# Engineering an antibody Fv against a bacterial ArsR-type protein

The target is a bacterial HTH arsR-type domain-containing protein: MPHDDDAVWRALANPLRRAILDVLRTGPRTTGELVEALETSRHVVMQHLGVLREADLVLVEPRGRKRVNHLNPVPIQQIHQRWVAHYEENWAAALVGLKHAVEGAGQEDEDVG

The starting Fv, numbered sequentially along each chain, is: VH: EVQLQQSGAELVKAGASVKLSCPASGLDFTELWLHWVKQRPEQGLEWIGRIDPYDGDTKFDPKFQGKATITADTSSNTAYLQLSSLTSEDTAVYYCARFSAVEETYWGQGTTLTVSS VL: DIQMTQSSSSFSVSLGDRVTITCKATEDVALLLAWYQQKPGSAPRLLISGGTTLSTGVPSRFSGSGSGKDYTLSITSLQTEDVATYYCQQHLNLPATFGGGTKLEIK

Folding the sequences together gives this model.
């Protein structure tokens, strides 16, 4: 089973955690660089990074003494596939149904004969 | 209540140095970074640099490297900006500030520096 | 370094106007953008953090919007106390650069 969807939703339900992910979208950052960019308590950033790592939204690359944080898009892609893509498929099915109704109406002719 | 109580106005001769202070209260001095910003008369805001009071790490805009030195004293919860080799271009108001993306931002009241010939 | 450009250095405005001030970054700043108001003789005052979040005590007629490289500060129904100079600032990367400022003047 892929990562727990509830954990990912809970991790995304916080504005600082979303800001961390937005910063990481522009490139990987050390923890110090994240603290620098967000300019909030170091302890608060570290706590939120912990939640993001537990939800598998952040991966850590050791680089010497430093730890580099990377955005992991996989849990977000899994949410997209499970929820968003499903709703997009429903819209596609509705459009296919409409196409068939229009084409079927145009093909109904009575032969004279 | 967070307060950044900057030192008073300075009048200093060209060629000299000056050290401006920014005592901070109402916050955990070592948890948060302090920035210095320059504003020349009727001009915009220029970021000078910042210090992490936890370990003394500093970073500067390249324009101010060699001109500005930033230090912090955790025993007095005070950040300092030292400007060397003063010229008329250094005449400005200097602010210390604590920025935040998700919390409140705090500015000192500014220190006016006038460099005389 | 990320440079910040505000499209106008000044606007002539009338009370009650809707005013829009724009700020463009040379790189995506990931909503790490603040708007400040500054009156003569005073330090800047934070209006908007995170691109869109209204700071405590700021009137609701102020709003921020935008993403990526392009950000907007809007003031609906301009009041006399809103006559000031407005600056944007990015703090995604150091140096934490400011826009050049936009001064509002009463017609």
């Amino acid at each position: 089973m892929p990562h727990d969807d509830d954990a990912v939703w809970r991790a995304l339900a916080n504005p600082l955690r979303r800001a961390i992910l937005d910063v990481l979208r522009t490139g990987p950052r050390t923890t110090g660089e994240l603290v620098e960019a967000l300019e909030t308590s170091r302890h608060v950033v570290m706590q939120h990074l912990g939640v993001l790592r537990e939800a598998d939204l952040v991966l850590v690359e050791p680089r010497g003494r430093k730890r580099v944080n990377h955005l992991n898009p996989v849990p977000i892609q899994q949410i997209h596939q499970r929820w968003v893509a499903h709703y997009e498929e429903n819209w596609a099915a509705a459009l296919v149904g409409l196409k068939h109704a229009v084409e079927g109406a145009g093909q109904e002719d009575e032969d004279v004969g | 209540e967070v307060q950044l109580q900057q030192s008073g106005a300075e009048l200093v001769k060209a060629g000299a140095s000056v050290k401006l202070s920014c005592p901070a209260s109402g916050l955990d001095f070592t948890e948060l970074w302090l920035h210095w910003v320059k504003q020349r008369p009727e001009q915009g805001l220029e970021w000078i640099g910042r210090i992490d009071p936890y370990d003394g790490d500093t970073k500067f805009d390249p324009k101010f490297q060699g001109k500005a030195t930033i230090t912090a004293d955790t025993s007095s919860n005070t950040a300092y900006l030292q400007l060397s080799s003063l010229t008329s271009e250094d005449t400005a108001v200097y602010y210390c500030a604590r920025f935040s993306a998700v919390e409140e931002t705090y500015w000192g009241q500014g220190t006016t520096l006038t460099v005389s010939s | 370094d990320i440079q910040m450009t505000q499209s106008s250095s000044s606007f002539s405005v009338s009370l009650g106007d809707r005013v829009t001030i724009t700020c463009k970054a040379t790189e995506d700043v990931a909503l790490l953008l603040a708007w400040y108001q500054q009156k003569p003789g005073s330090a800047p005052r934070l209006l908007i953090s995170g691109g869109t979040t209204l700071s405590t005590g700021v009137p609701s007629r102020f709003s921020g919007s935008g993403s990526g490289k392009d950000y907007t500060l809007s003031i609906t129904s301009l009041q006399t106390e809103d006559v000031a100079t407005y600056y944007c600032q990015q703090h995604l990367n150091l140096p934490a650069t400011f826009g050049g400022g936009t001064k509002l003047e009463i017609k």

All structures and binding outcomes here are computed predictions, not laboratory measurements.

1. The first step is heavy H35L + heavy A101F + light L32V. Heavy H35 hydrogen-bonds to target E39, heavy A101 rests on target L38 with a backbone hydrogen bond, and light L32 touches target V23 and A37. Predicted binding is far weaker, so the starting Fv remains the working design. The variant cannot be placed reliably. A lost bond to E39 or crowding by phenylalanine could be responsible.

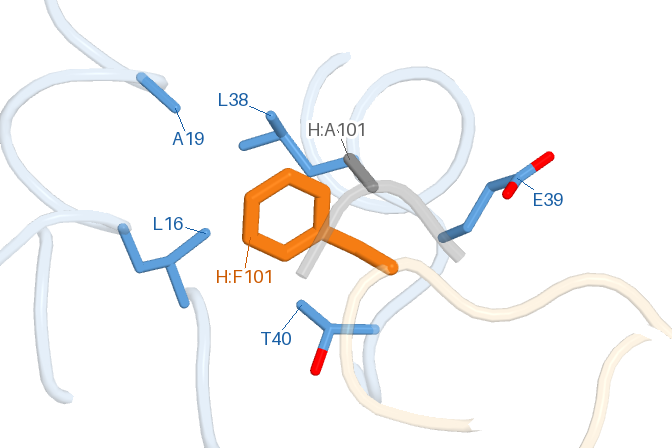
Heavy A101F near target L16, A19 and L38 to T40, with the old side chain gray, the new one orange and target residues blue. Only one of the repeated predictions is pictured each time, with dashes for its possible hydrogen bonds; the description keeps to bonds found in a majority of the models.

2. Next comes heavy L32Y + V102P + E103T. Heavy L32 has no steady partner, V102 touches target L16 and T40, and E103 hydrogen-bonds to T40. Predicted affinity decreases, and the changes are dropped. The tyrosine reaches target S41, the proline meets target E39, and the threonine is unengaged. Heavy H35 also loses E39, so forfeited hydrogen bonds may outweigh the new packing.

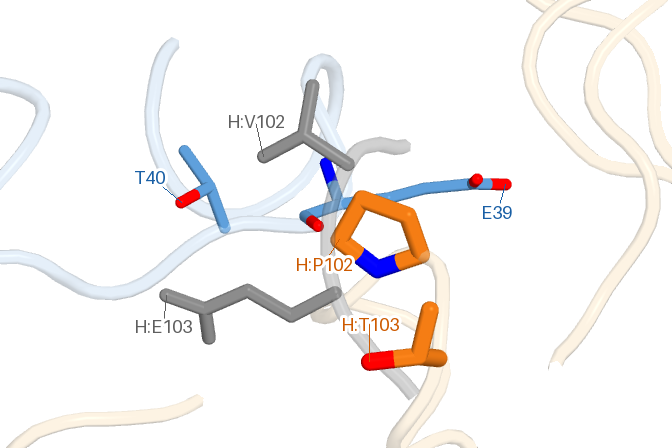
Heavy V102P + E103T near target E39 and T40, with the old binder laid onto the new pose.

3. Light L92E puts a charge where leucine lies against target V23 and T26. The variant is a poorer predicted binder, and leucine stays. The glutamate forms a salt bridge with target R29, but the pose shifts and heavy R50 and K59 lose theirs with target E36. The new ion pair apparently cannot repay these losses and the missing nonpolar contact.

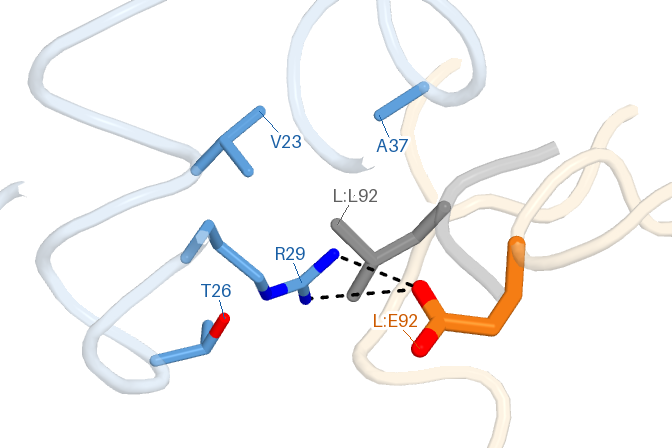
Light L92E among target V23, T26, R29 and A37.

4. Heavy A101T + heavy V102I + light D28M alters, respectively, the contact with target L38, the packing on target L16 and T40, and a salt bridge to target R25. The set is predicted to destabilize the complex and is discarded. Isoleucine retains only L16, while threonine and methionine find no lasting partner. Any of these losses may contribute.

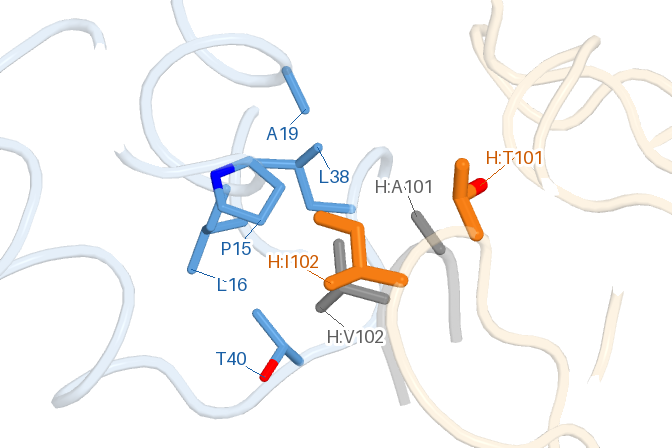
Heavy A101T + V102I beside target P15, L16, A19, L38 and T40.

5. Light L31N replaces a leucine that only grazes target D22. Predicted affinity is essentially unchanged, and the working design stands. Asparagine makes no steady contact, suggesting that the leucine contributes little. Elsewhere, heavy R50 gains packing on target E36 and heavy R98 loses its bond to the target E39 backbone.

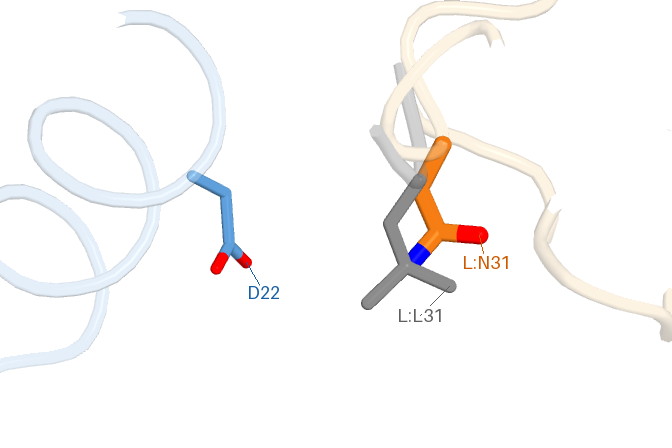
Light L31N beside target D22.

6. This step is heavy D52F + R98M + A101E. The old residues supply a salt bridge to target R42 and hydrogen bonds to the backbones of target E39 and L38. Predicted affinity decreases sharply, and nothing is kept. No dependable pose emerges. Removing polar partners while bringing a carboxylate near the acidic E39 is a plausible cause.

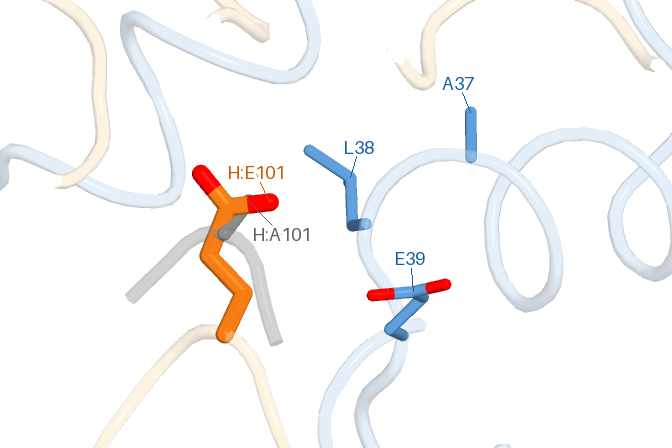
Heavy A101E near target A37, L38 and E39.

7. Heavy H35F + light D28T + light L94W replaces the partners of target E39, R25 and E36, respectively. The result is a much poorer predicted binder and is set aside. Its pose is too uncertain to read contacts from. As in step 1, heavy position 35 can no longer hydrogen-bond through its side chain, although neither step isolates that effect.

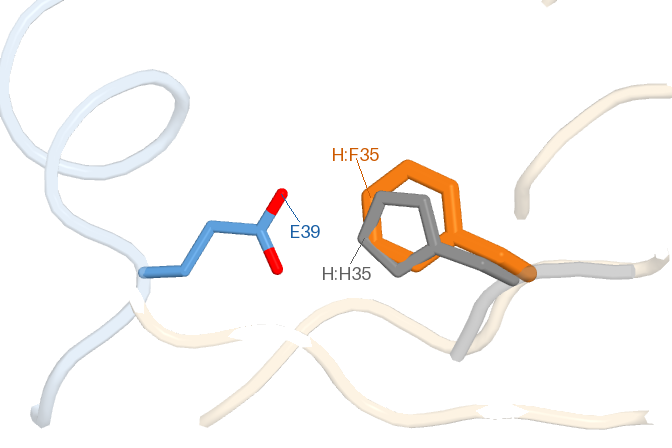
Heavy H35F near target E39, with the variant laid onto the earlier design's pose.

8. In heavy W33F + light L31N + light L32I, the tryptophan starts on target V35 and E36, light L31 near target D22, and light L32 on target V23 and A37. Predicted binding is stronger, and this becomes the working design. Phenylalanine lies against target E36 and E39, asparagine skims D22, and isoleucine keeps V23. Since light L31N alone is neutral, the smaller ring or the reshaped aliphatic side chain probably fits better.

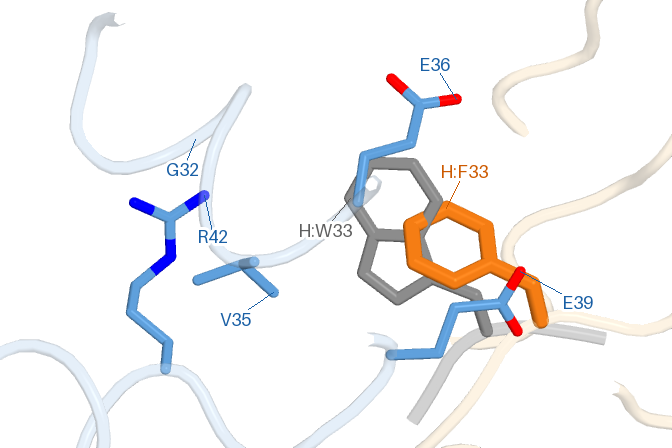
Heavy W33F among target G32, V35, E36, E39 and R42.

9. Heavy F33I + light D28Y + light N31H follows. The phenylalanine covers target E36 and E39, the aspartate pairs with target R25 and touches T26, and the asparagine brushes target D22. Predicted affinity decreases, so the step 8 design remains. Isoleucine keeps both glutamate contacts and adds target V35, histidine stays marginal, and tyrosine holds only T26. The lost salt bridge or the missing ring at heavy 33 may be the cost.

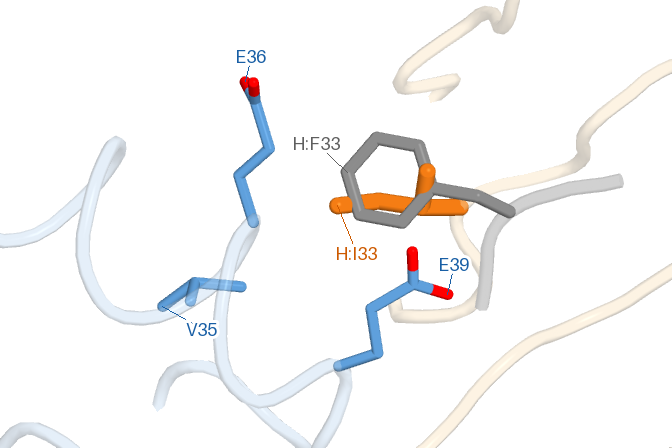
Heavy F33I beside target V35, E36 and E39.

10. The next step is heavy F99R + heavy S100D + light N93E. Beforehand, the phenylalanine scarcely reaches target E39, the serine bonds to that residue's backbone, and the asparagine bonds to target R29. Predicted binding is much weaker, and the set is rejected. Arginine forms a salt bridge with E39, but neither new acid finds a partner, and polar links to target E36, T40 and R25 are lost. An aspartate near E39 may be repelled, disturbing the wider interface.

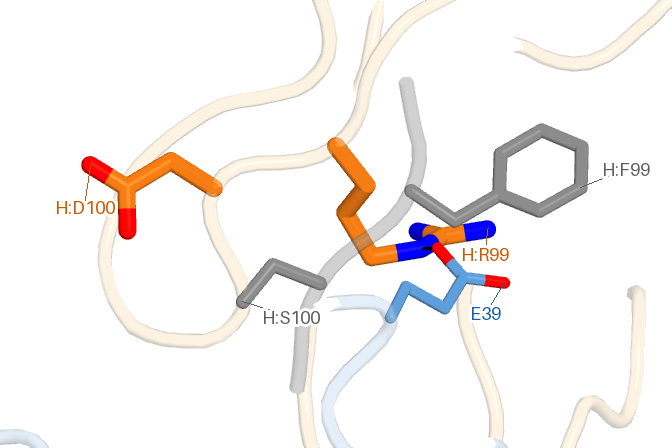
Heavy F99R + S100D near target E39, with the old binder laid onto the new pose.

11. Heavy P53V changes a CDR-H2 proline with no persistent target contact. It is predicted to stabilize the complex and joins the working design. Valine also lacks a partner, so contacts do not explain the gain. Releasing proline's backbone constraint might let the loop settle more favorably.

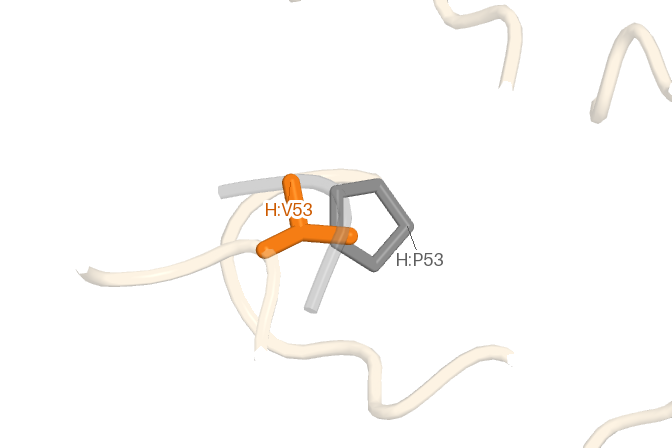
Heavy P53V, with no target residue close enough to be drawn.

12. Light N93I removes an amide that hydrogen-bonds to target R29. Predicted binding is about the same, and asparagine is retained. Isoleucine makes no regular contact, which suggests that this hydrogen bond is worth little, perhaps because water can replace it.

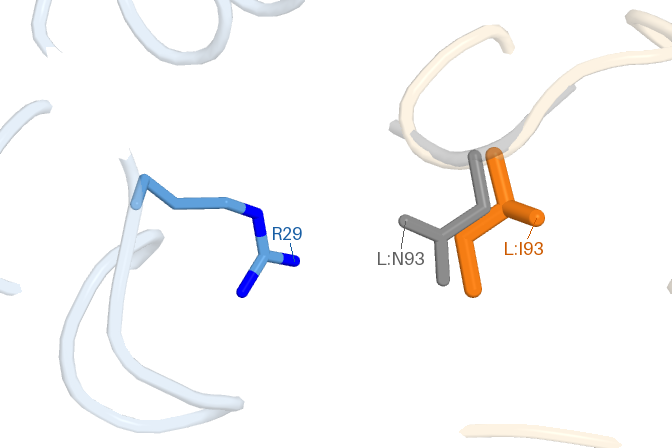
Light N93I beside target R29.

13. In heavy K59I + heavy V102G + light L94F, the outgoing lysine and leucine by now only graze target E36, while the valine sits against target L16 and T40. Predicted affinity decreases greatly, and the changes are abandoned. Phenylalanine meets E36, but isoleucine is unengaged and glycine hardly reaches target E39. Heavy F33, H35 and R98 also lose interactions with E39, possibly because glycine loosens CDR-H3 or the added ring displaces the target.

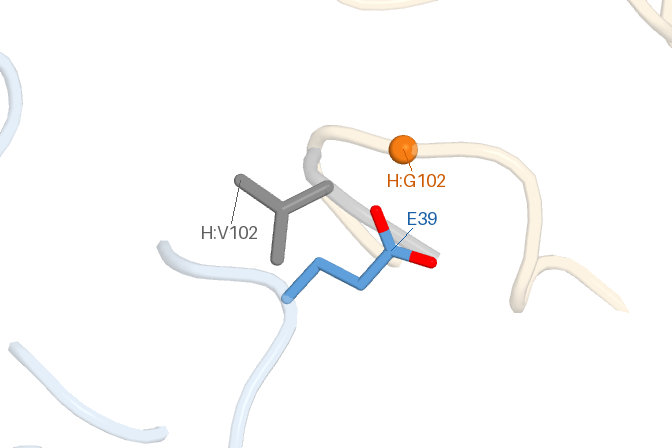
Heavy V102G near target E39, with the old binder laid onto the new pose.

14. Heavy D55N + heavy T105H + light N31F alters two heavy residues without steady contacts and an asparagine at the edge of target D22. The variant is a better predicted binder and becomes the working design. Phenylalanine now rests against D22, while the new heavy residues remain unengaged. Heavy S100 and light H91 lose bonds to the target backbone, and heavy V102 leaves target T40. The ring's broader surface may outweigh these losses, though removing a negative charge near an acidic target patch could also help.

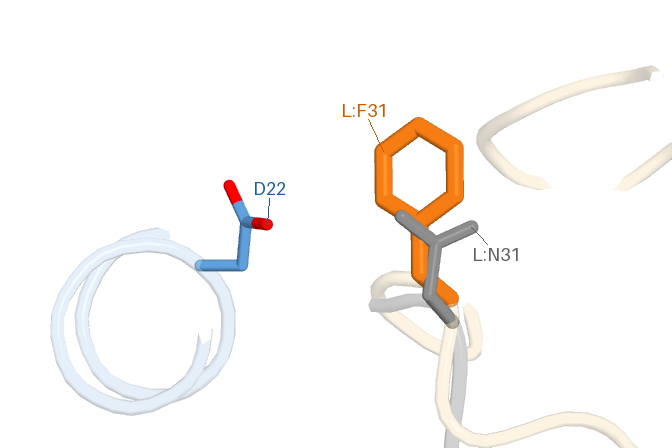
Light N31F beside target D22.

15. This step is heavy Y54S + heavy F99W + light D28E. The tyrosine lies on target R42, the phenylalanine skims target E39, and the aspartate engages target R25 and T26. Predicted affinity holds roughly level, so the working design is unchanged. Serine gives up R42, tryptophan hydrogen-bonds to E39, and glutamate preserves the aspartate's contacts. Heavy S100 gains bonds to the target backbone while light F31 leaves target D22, so gains and losses may cancel.

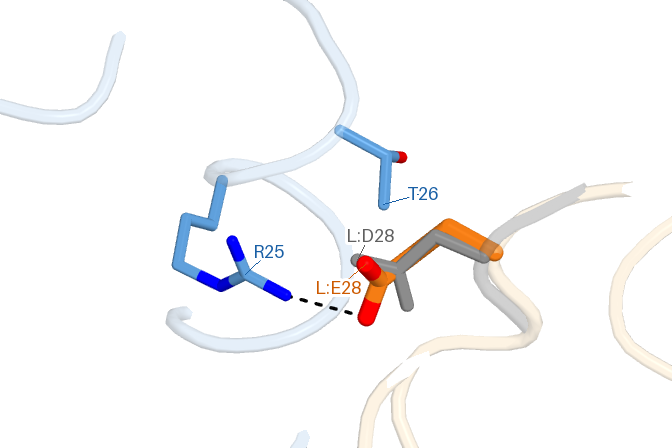
Light D28E beside target R25 and T26.

16. Heavy A101T, now alone, enlarges the alanine that nestles against target L38 and shares a backbone hydrogen bond with it. Predicted binding is weaker, and alanine stays. Threonine keeps those interactions and adds a bond to the target A37 backbone, so the contacts do not account for the decline. A branched, polar side chain may fit this spot less comfortably than a methyl group.

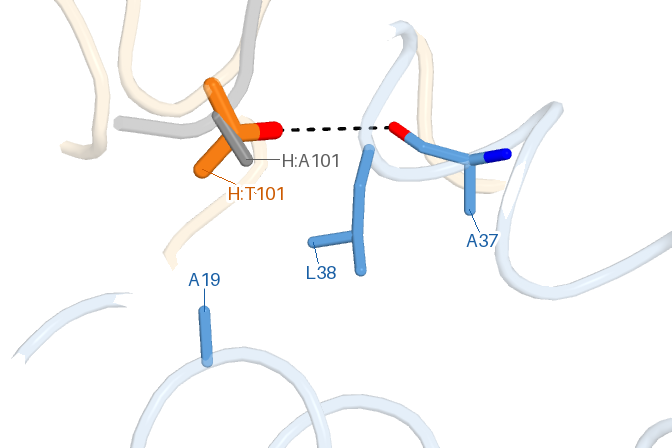
Heavy A101T near target A19, A37 and L38.

The best design is that of step 14, carrying heavy W33F + P53V + D55N + T105H and light L31F + L32I. It is a far better predicted binder than the start, and its interface is modelled with confidence.

Its sequence is: VH: EVQLQQSGAELVKAGASVKLSCPASGLDFTELFLHWVKQRPEQGLEWIGRIDVYNGDTKFDPKFQGKATITADTSSNTAYLQLSSLTSEDTAVYYCARFSAVEEHYWGQGTTLTVSS VL: DIQMTQSSSSFSVSLGDRVTITCKATEDVAFILAWYQQKPGSAPRLLISGGTTLSTGVPSRFSGSGSGKDYTLSITSLQTEDVATYYCQQHLNLPATFGGGTKLEIK

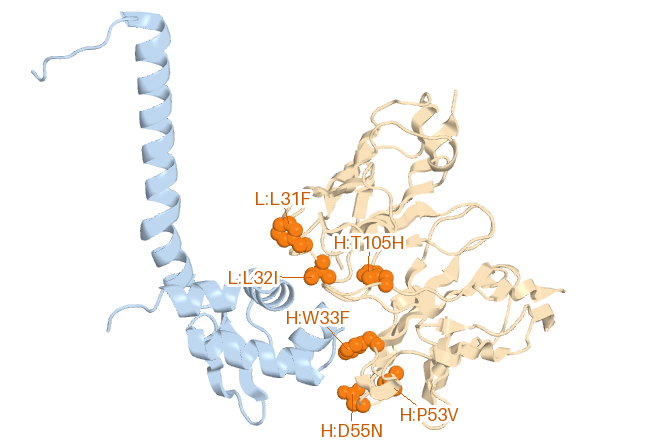
The whole final complex, with the target pale blue, the binder pale orange and side chains that differ from the start as orange spheres.

The predictions favor a binder that grips target E36 to R42 with its heavy chain. Heavy H35 offers a hydrogen bond to target E39, cationic heavy R50 and K59 pair with target E36, and acidic heavy D52 and E103 meet target R42 and T40. Packing appears best served by phenylalanine at heavy 33, a small alanine at heavy 101 against target L38, and valine at heavy 102 against target L16. Valine is preferred to proline at heavy 53, despite making no contact.

Along target D22 to T26, the favored light chain has an acid at 28 for target R25, aliphatic residues at 32 and 92 for target V23, and possibly an aromatic ring at 31. Many of these preferences, on both chains, rest on combined changes and remain tentative. The clearest things to avoid are glutamate at light 92 and threonine at heavy 101. Nonpolar replacements for heavy H35, acids at heavy 100 or 101, and glycine or proline at heavy 102 also accompany weaker predicted binding, as do new salt bridges gained at the expense of existing ones.